The target is the helix-turn-helix domain-containing protein from Psychrobacter, and the binder is a nanobody.

Target sequence: MLQLPPPHTCLEKLEKAGVNQNDIGLKVGIHQSSISRIQNQLFKRTSWQTVERIQSLYQHVCINKEPLNDFINYEDFIRLEDAEHA
Starting nanobody sequence: QVQLVESGGGLVQAGDSLTLSCAASGRTFSIFGMGWFRQHPGKEREFVASIILSSGRTYYADSVKGRFTISRDDVKNMVYLQMNSLKPEDTAVYYCAAAKHAYGLRLARGYAYWGQGTQVTVSS

The two are predicted to dock like this:
């Protein structure tokens, strides 16, 4: 089973791979300022959902080497989740 | 790049238990989550359970909550579905699936890789 880095490391590697903070925010569903705070470890706790979304994006881009555009945007994901519950 | 093989299906009586297994091979480092779906005769596949491999967090369909448990073996790249208190309506072909992301794990289209399925038949 794959052990993934903490979220601040994932974000650092995403930026090194050329994914800017605005795009990370669209994919993960967090504001750009929250990304910076996570990178600088300024939050006491980051939600499990946010950690999983960040790690999933890192795996997609940095581990699997897949195009950023193939990863679902957060708002589209939420619409799919809402439709499943409806 | 990922192959999934289900096993453990069979014929059981109502009230019995059964454990399904799913072996993942190939580029298993590329999967983020795994799930179980089932297909009743003449119907579309429906979600049963899923697990996020990095955290162990699980999700269940309402129809199986309390009776089914998804679990994993990190070393063997295996995912299991423990099915207790089986009912005739649980009769279906059960599919293992693997996802490359954390989203849509309750939706079949969220999964990139699929096994060939294993038949579970529960007689009254």
């Amino acid at each position: 089973m794959l052990q993934l880095p903490p979220p601040h490391t994932c974000l650092e590697k995403l930026e090194k791979a050329g994914v800017n903070q605005n795009d990370i925010g669209l994919k993960v569903g967090i504001h750009q300022s929250s990304i910076s705070r996570i990178q600088n470890q300024l939050f006491k706790r980051t939600s499990w959902q946010t950690v999983e979304r960040i790690q999933s994006l890192y795996q997609h881009v940095c581990i699997n080497k897949e195009p950023l555009n193939d990863f679902i945007n957060y708002e589209d994901f939420i619409r799919l989740e809402d439709a499943e519950h409806a | 790049q990922v192959q999934l093989v289900e096993s453990g299906g069979g014929l059981v009586q109502a009230g019995d238990s059964l454990t399904l297994s799913c072996a993942a091979s190939g580029r298993t480092f590329s999967i983020f989550g795994m799930g179980w779906f089932r297909q009743h005769p003449g119907k579309e596949r429906e979600f049963v359970a899923s697990i996020i491999l990095s955290s162990g967090r699980t999700y269940y369909a309402d129809s199986v909550k309390g009776r089914f448990t998804i679990s994993r073996d990190d070393v063997k790249n295996m995912v299991y579905l423990q099915m207790n208190s089986l009912k005739p309506e649980d009769t279906a072909v059960y599919y293992c699936a693997a996802a490359k992301h954390a989203y849509g794990l309750r939706l079949a289209r969220g999964y990139a890789y699929w096994g060939q399925g294993t038949q579970v038949t529960v007689s009254s």

Residues are numbered sequentially along each chain as shown. Every structure and every verdict on binding below is computed, and no experiment stands behind any of them.

The thing to know about mutating phenylalanine 32 to glutamine together with serine 54 to valine and serine 30 to glutamate is that the trio is predicted to leave the interaction with the target about where it was. In the starting design, Phe32 in CDR1 lies against the target's Leu4, Glu52, Gln55 and Ser56. Gln32 gives up much of that surface, but its side chain hydrogen-bonds to Ser56, including that residue's backbone. Val54, in CDR2, stays against Leu4 as Ser54 did. Glu30, in CDR1, sits near the target's Glu66, a like charge, and Ser30's backbone hydrogen bond to Asn64 is gone. Gains and losses may roughly cancel. The starting design remains the incumbent.

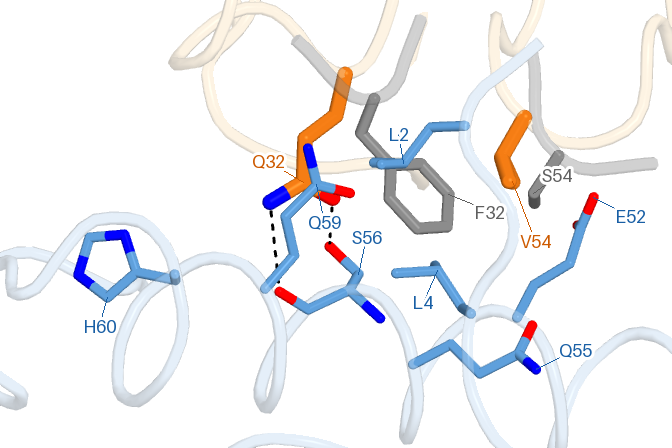
Close-up of phenylalanine 32 to glutamine and serine 54 to valine, with old side chains gray, new ones orange and target residues blue, including Leu4, Glu52, Gln55, Ser56 and Gln59. The close-ups each come from a single predicted structure, whose polar contacts are dashed; the text follows the consensus of the predictions, so the two can differ.

When tyrosine 103 to phenylalanine and arginine 106 to asparagine are modeled, the complex with the target is predicted to be far more stable. Both positions are in CDR3. Tyr103 hydrogen-bonds through its side chain to the backbone of the target's Lys27 and packs on Arg53, Phe71, Ile72 and Phe77. Phe103 loses that hydrogen bond, keeps the packing and adds Val28 and Tyr74. Arg106 has only marginal contact with Glu84 and His85, and Asn106 has none that lasts. A plausible reading is that a purely nonpolar ring suits this largely hydrophobic patch, though the two mutations are not separated. This candidate becomes the incumbent.

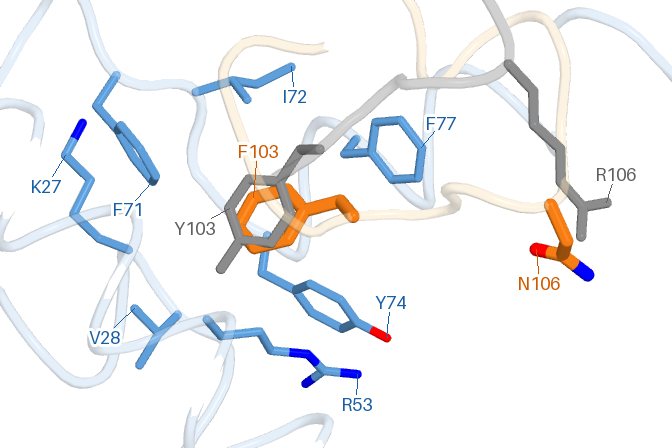
Close-up of tyrosine 103 to phenylalanine and arginine 106 to asparagine, with the target's Lys27, Val28, Arg53, Phe71, Ile72, Tyr74 and Phe77.

Relative to the incumbent, arginine 57 to serine is predicted to bind much worse. Arg57 is in CDR2, where it packs on the target's Trp48 and forms a salt bridge with Glu52. Ser57 is short and uncharged; it leaves Trp48 altogether and only grazes Glu52. Because this mutation is made alone, the predicted loss can be assigned to it, and the likely cause is the missing positive charge and reach. The incumbent stands.

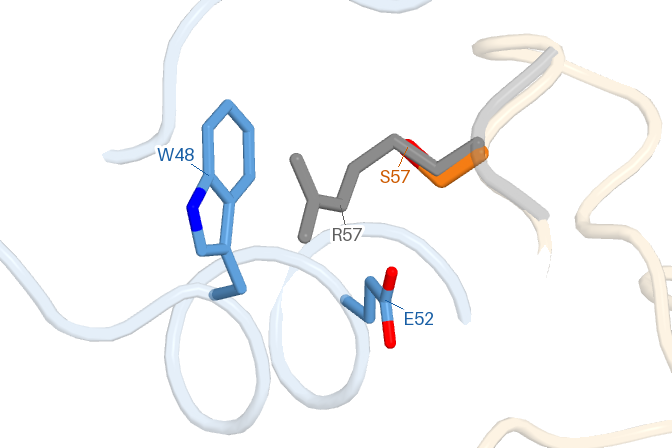
Close-up of arginine 57 to serine, with the target's Trp48 and Glu52.

When serine 30 to isoleucine and isoleucine 52 to threonine are introduced into the incumbent, predicted binding to the target declines. Ser30 has only slight contact with the target's Gln59, Asn64 and Glu66, while Ile30 packs on Asn64. In CDR2, Ile52 packs on Glu52, and Thr52 hardly reaches it. Elsewhere, the binder's Arg27 loses its salt bridge with Glu66 while Lys100 gains one with the same residue, and Tyr59 loses its hydrogen bond to Glu52. The weaker contact at position 52 may contribute, but the pair is not separated. The incumbent is unchanged.

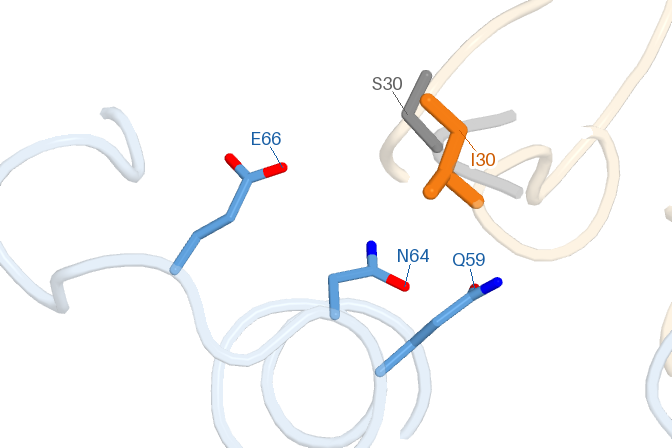
Close-up of serine 30 to isoleucine, with the target's Gln59, Asn64 and Glu66.

The interaction between the target and the variant carrying leucine 53 to valine and leucine 107 to tyrosine is predicted to suffer. Leu53, in CDR2, is at the margin of the interface near the target's Met1, and Val53 packs on that residue more firmly. Leu107, in CDR3, has little contact with Glu81, whereas Tyr107 packs on both Glu81 and His85. Both new side chains therefore touch more of the target than the old ones, so the contacts do not explain the decline. The lesson is that added contact is not the same as added predicted affinity. The incumbent stays.

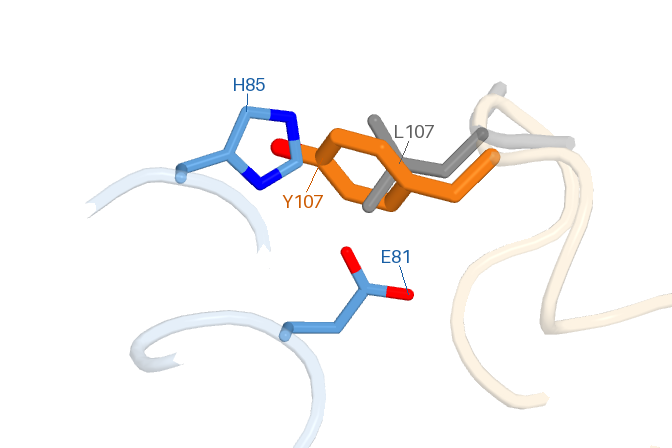
Close-up of leucine 107 to tyrosine, with the target's Glu81 and His85.

The thing to know about combining leucine 53 to arginine, alanine 102 to valine and leucine 107 to phenylalanine is that it is predicted to weaken the interaction with the target. The binder's new Arg53 packs on the target's Leu2. Val102, in CDR3, covers Arg53 and Ser56 of the target as well as the Glu52 that Ala102 already touches, and its backbone hydrogen-bonds to Ser56. Phe107 packs on Glu81 and Glu84. Against these local gains, the binder's Arg27 loses its salt bridge with Glu66, and Phe29 loses its contacts with Asn64. The bulkier side chains may cost the CDR1 end of the interface, but no single mutation can be blamed. The incumbent is kept.

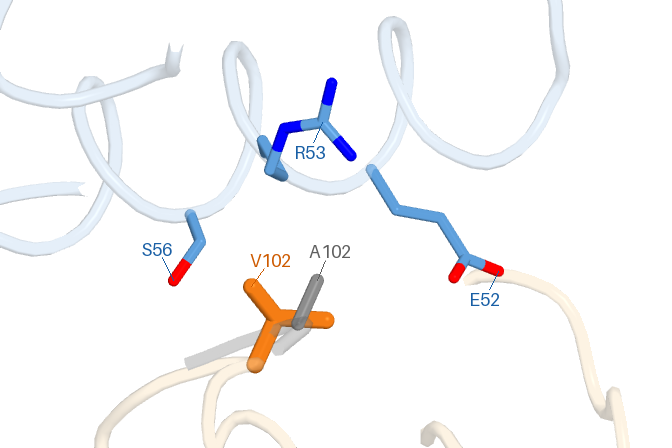
Close-up of alanine 102 to valine, with the target's Glu52, Arg53 and Ser56.

When threonine 28 to aspartate and isoleucine 52 to threonine are modeled, the complex with the target is predicted to be strongly destabilized. In the incumbent, Thr28 in CDR1 has no lasting contact with the target, while Ile52 packs on the target's Glu52. For this variant the model does not settle on a trustworthy arrangement, so its new contacts cannot be read, and the cause stays open. The incumbent remains in place.

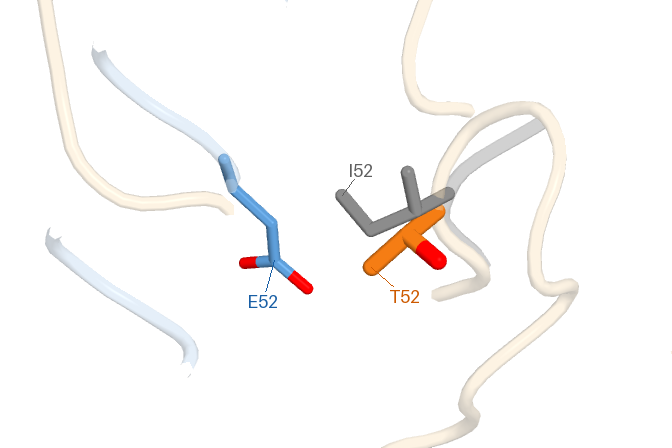
Close-up of isoleucine 52 to threonine near the target's Glu52, with the variant laid onto the earlier design's pose.

Relative to the incumbent, the candidate with leucine 53 to isoleucine and glycine 110 to tyrosine is predicted to be the weaker binder. Ile53 stays marginal, shifting from the target's Met1 to Leu2. Gly110, near the end of CDR3, scarcely meets Phe77, and Tyr110 packs on it. Meanwhile His101 of the binder leaves the target's Phe77 for its His60, and Arg27 loses its salt bridge with Glu66, although Lys100 gains one there. The large new ring may displace neighbors that were already well placed, but the pair is not separated. The incumbent holds.

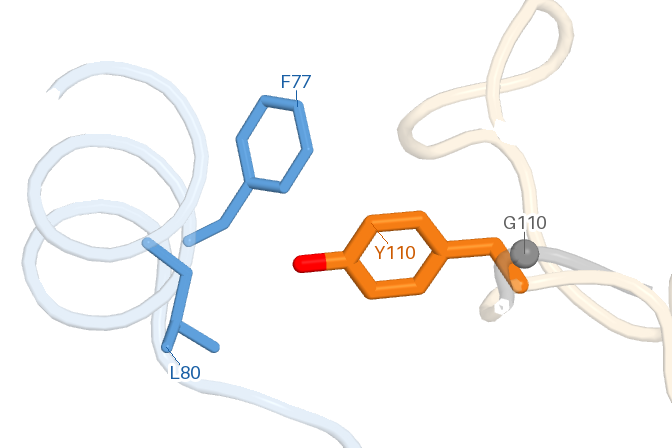
Close-up of glycine 110 to tyrosine, with the target's Phe77 and Leu80 and the old binder laid onto the new pose.

When phenylalanine 29 to serine is introduced into the incumbent, predicted binding to the target improves. Phe29 is in CDR1, where it packs on the target's Asn64 and hydrogen-bonds to it through its backbone. Ser29 keeps that backbone bond, adds another to Gln59, and hydrogen-bonds to Asn64 with its side chain too. Since nothing else is mutated, the predicted gain belongs to this substitution, and the natural inference is that a small polar side chain suits a polar asparagine better than a ring does. This candidate becomes the incumbent.

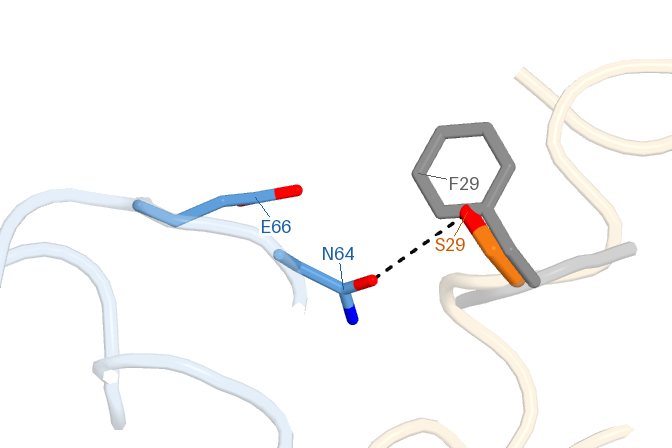
Close-up of phenylalanine 29 to serine, with the target's Asn64 and Glu66.

The interaction between the target and the variant carrying serine 30 to leucine, isoleucine 31 to leucine and isoleucine 52 to valine is predicted to benefit. Leu30 packs on the target's Asn64, which Ser30 only brushes. Leu31, also in CDR1, preserves the backbone hydrogen bond to Gln59, and Val52 still packs on Glu52. Ala102 also gains a backbone hydrogen bond to Ser56. The fuller contact at position 30 is the clearest local change and may help, but the three mutations share the credit. This candidate is carried forward as the incumbent.

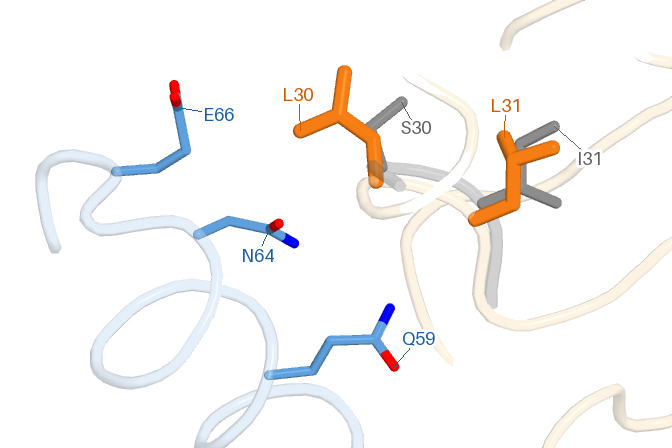
Close-up of serine 30 to leucine and isoleucine 31 to leucine, with the target's Gln59, Asn64 and Glu66.

The thing to know about arginine 27 to lysine, serine 29 to lysine and phenylalanine 32 to proline, all in CDR1, is that together they are predicted to weaken the interaction with the target severely. Arg27 hydrogen-bonds through its side chain to the backbone of the target's Asn64 and forms a salt bridge with Glu66; Lys27 holds neither. Lys29 likewise loses Ser29's hydrogen bonds to Gln59 and Asn64. Pro32 packs on Ser56 and Gln59 but leaves Leu4, Glu52 and Gln55. The likeliest reading is a broad loss of CDR1 contacts, with no way to rank the three. The incumbent stands.

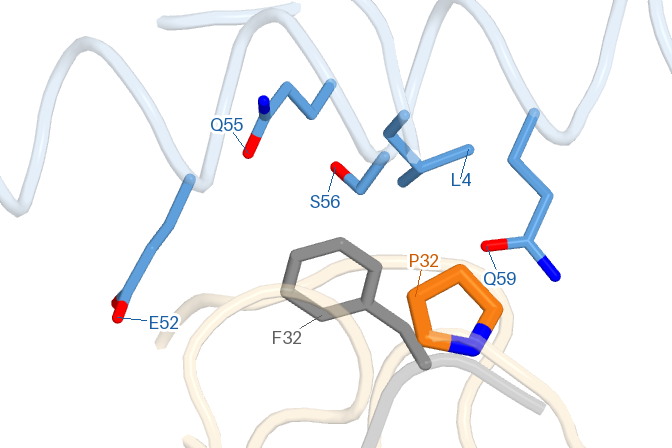
Close-up of phenylalanine 32 to proline, with the target's Leu4, Glu52, Gln55, Ser56 and Gln59.

When arginine 57 to glutamate and phenylalanine 103 to serine are modeled, the complex with the target is predicted to be strongly destabilized. Glu57 faces the target's Glu52, so a salt bridge is replaced by two like charges, and the packing on Trp48 disappears. Ser103 retains contact with Phe77 but abandons Arg53, Phe71, Ile72 and Tyr74. Either change could plausibly do harm, one through charge and the other through lost nonpolar surface, and their shares cannot be divided here. The incumbent is unchanged.

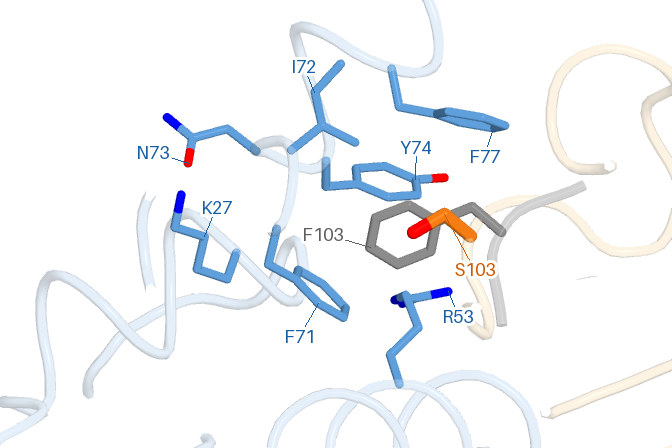
Close-up of phenylalanine 103 to serine, with the target's Arg53, Phe71, Ile72, Tyr74 and Phe77.

Relative to the incumbent, leucine 30 to serine, alanine 102 to serine and phenylalanine 103 to proline are predicted, as a set, to bind far less well. Ser30 trades Leu30's packing on the target's Asn64 for a backbone hydrogen bond to it. Ser102 keeps the backbone hydrogen bond to Ser56 but no longer packs on Glu52 or Arg53. Pro103 still meets Arg53 and Phe77, yet loses Phe71, Ile72 and Tyr74. Shrinking the nonpolar surface in CDR3 is a reasonable suspect, though all three mutations are in play. The incumbent remains.

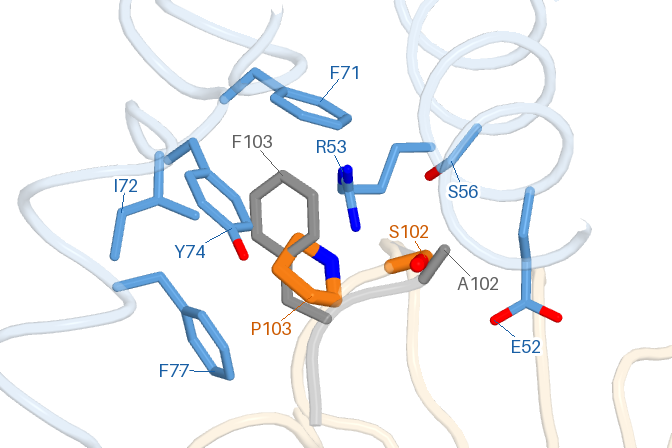
Close-up of phenylalanine 103 to proline and alanine 102 to serine, with the target's Glu52, Arg53, Ser56, Phe71, Ile72, Tyr74 and Phe77.

When phenylalanine 32 to alanine and lysine 100 to arginine are introduced into the incumbent, predicted binding to the target declines sharply. Ala32 is left with faint contact to the target's Ser56 and Gln59, losing Leu4, Glu52 and Gln55. In CDR3, Arg100 forms a salt bridge with Glu66, where Lys100 has only slight contact with Phe71. That new charge pair evidently does not rescue the candidate. The lost bulk at position 32 is the probable weak point, although the pair is not separated. The incumbent is retained.

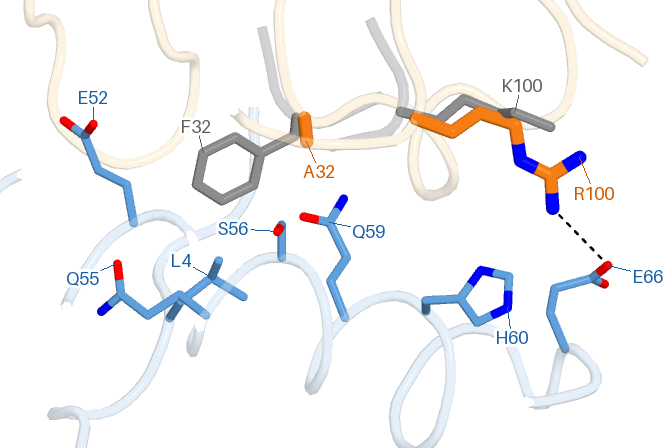
Close-up of phenylalanine 32 to alanine and lysine 100 to arginine, with the target's Leu4, Glu52, Gln55, Ser56, Gln59 and Glu66.

The interaction between the target and the variant carrying serine 54 to isoleucine and arginine 109 to serine is predicted to suffer badly. Ile54 broadens the CDR2 contact from the target's Leu4 to Leu2 and Gln3 as well. Arg109, in CDR3, packs on Phe77, Leu80 and Glu81, forms a salt bridge with Glu81 and hydrogen-bonds through its side chain to the backbone of Phe77. Ser109 keeps none of this and offers only a backbone hydrogen bond to Glu84. The shorter side chain at 109 probably matters more than the larger one at 54, but that remains an inference. The incumbent stays.

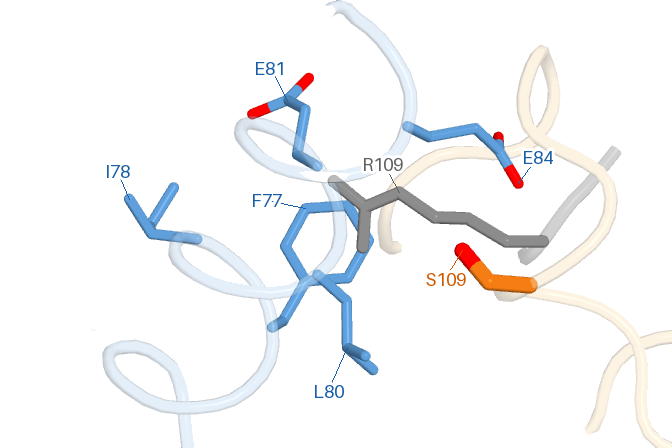
Close-up of arginine 109 to serine, with the target's Phe77, Ile78, Leu80, Glu81 and Glu84.

The thing to know about glycine 33 to alanine with leucine 107 to phenylalanine is that the pair is predicted to leave the interaction with the target essentially alone. Neither Gly33, in CDR1, nor Ala33 has a lasting contact with the target. Leu107 has none either, while Phe107 packs on Glu81. At the same time, Arg109 loses its salt bridge with that same Glu81, so one contact may simply offset the other. The incumbent is not replaced.

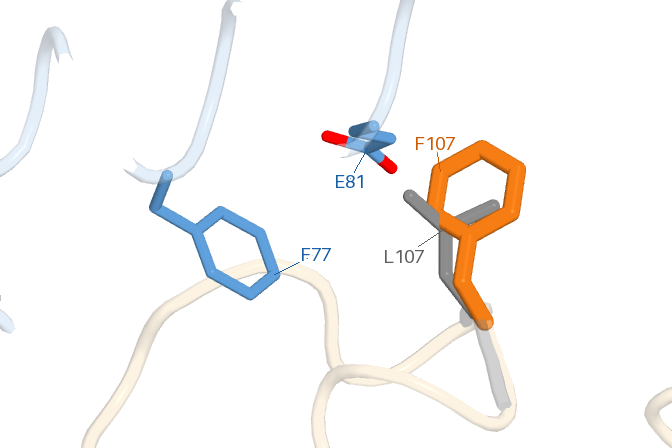
Close-up of leucine 107 to phenylalanine, with the target's Phe77 and Glu81.

When phenylalanine 32 to threonine is modeled, the complex with the target is predicted to be strongly destabilized. Thr32 packs only on the target's Ser56, losing Leu4, Glu52 and Gln55. Ala102 also gives up its packing on Arg53 and its backbone hydrogen bond to Ser56, while Ser55 gains a hydrogen bond to Glu52. Here the mutation stands alone, so the predicted loss is its own, and the smaller side chain is the likely reason. The incumbent stands.

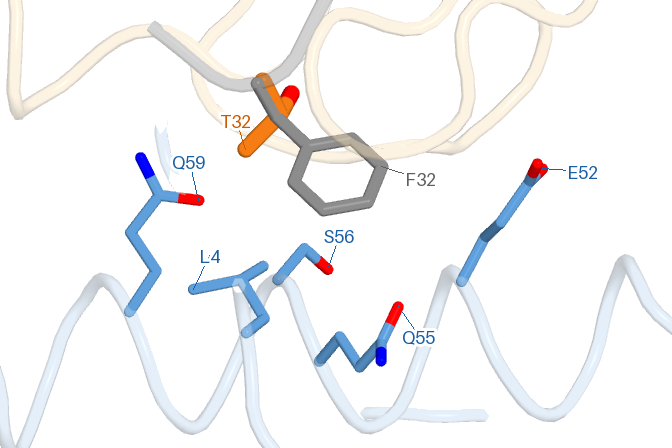
Close-up of phenylalanine 32 to threonine, with the target's Leu4, Glu52, Gln55, Ser56 and Gln59.

Relative to the incumbent, glycine 33 to alanine is predicted to bind about the same. Position 33 has no lasting contact with the target before or after, and one added methyl group does not change that. A residue away from the interface can still matter through the shape of its loop, but nothing here suggests that it does. The incumbent is kept.

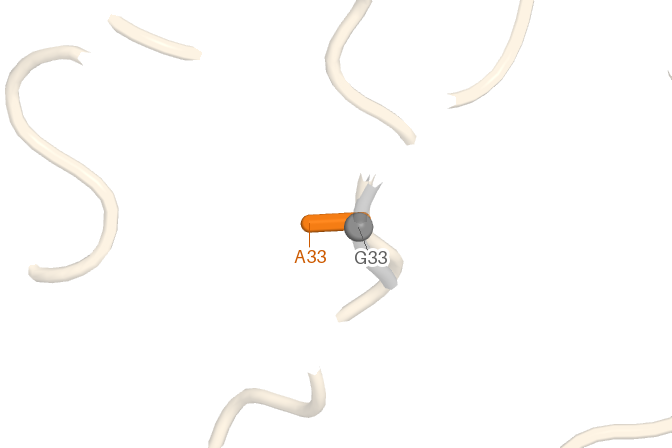
Close-up of glycine 33 to alanine, where no target residue is close enough to be drawn.

The best design overall is therefore the incumbent that gained Leu30, Leu31 and Val52, on top of Ser29, Phe103 and Asn106. It is predicted to bind far better than the starting design.

Final nanobody sequence: QVQLVESGGGLVQAGDSLTLSCAASGRTSLLFGMGWFRQHPGKEREFVASIVLSSGRTYYADSVKGRFTISRDDVKNMVYLQMNSLKPEDTAVYYCAAAKHAFGLNLARGYAYWGQGTQVTVSS

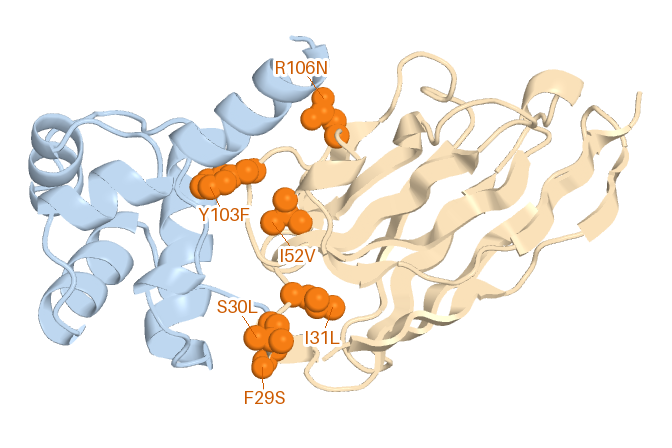
The whole final complex, with the target pale blue, the binder pale orange and the side chains that differ from the start shown as orange spheres.

What does this target want from a binder? The predictions favor a positive charge with reach at position 57, where arginine meets Trp48 and Glu52; serine alone is costly, and glutamate fares badly in company. They favor phenylalanine at 32, against Leu4, Glu52, Gln55 and Ser56. Threonine alone is costly there, and alanine and proline sit in poor combinations, though glutamine is tolerated in the starting design alongside other changes. At 103 they favor a flat nonpolar ring for the patch formed by Phe71, Ile72, Tyr74 and Phe77, with serine and proline best avoided, though no mutation there is tested alone.

Around Asn64, a small polar serine at 29 is favored on its own evidence, while Arg27 and Leu30 look helpful with less certainty. At 52, valine appears in a successful combination and threonine in two poor ones, which hints at a nonpolar preference. Arg109 seems worth keeping for its long, charged side chain, although losing its salt bridge need not be costly. Positions 53, 107 and 110 show no benefit from the substitutions tried, even when these add contacts, and a salt bridge from position 100 to Glu66 does not make up for losses elsewhere. The predictions favor protecting the well-fitted core before enlarging the edges.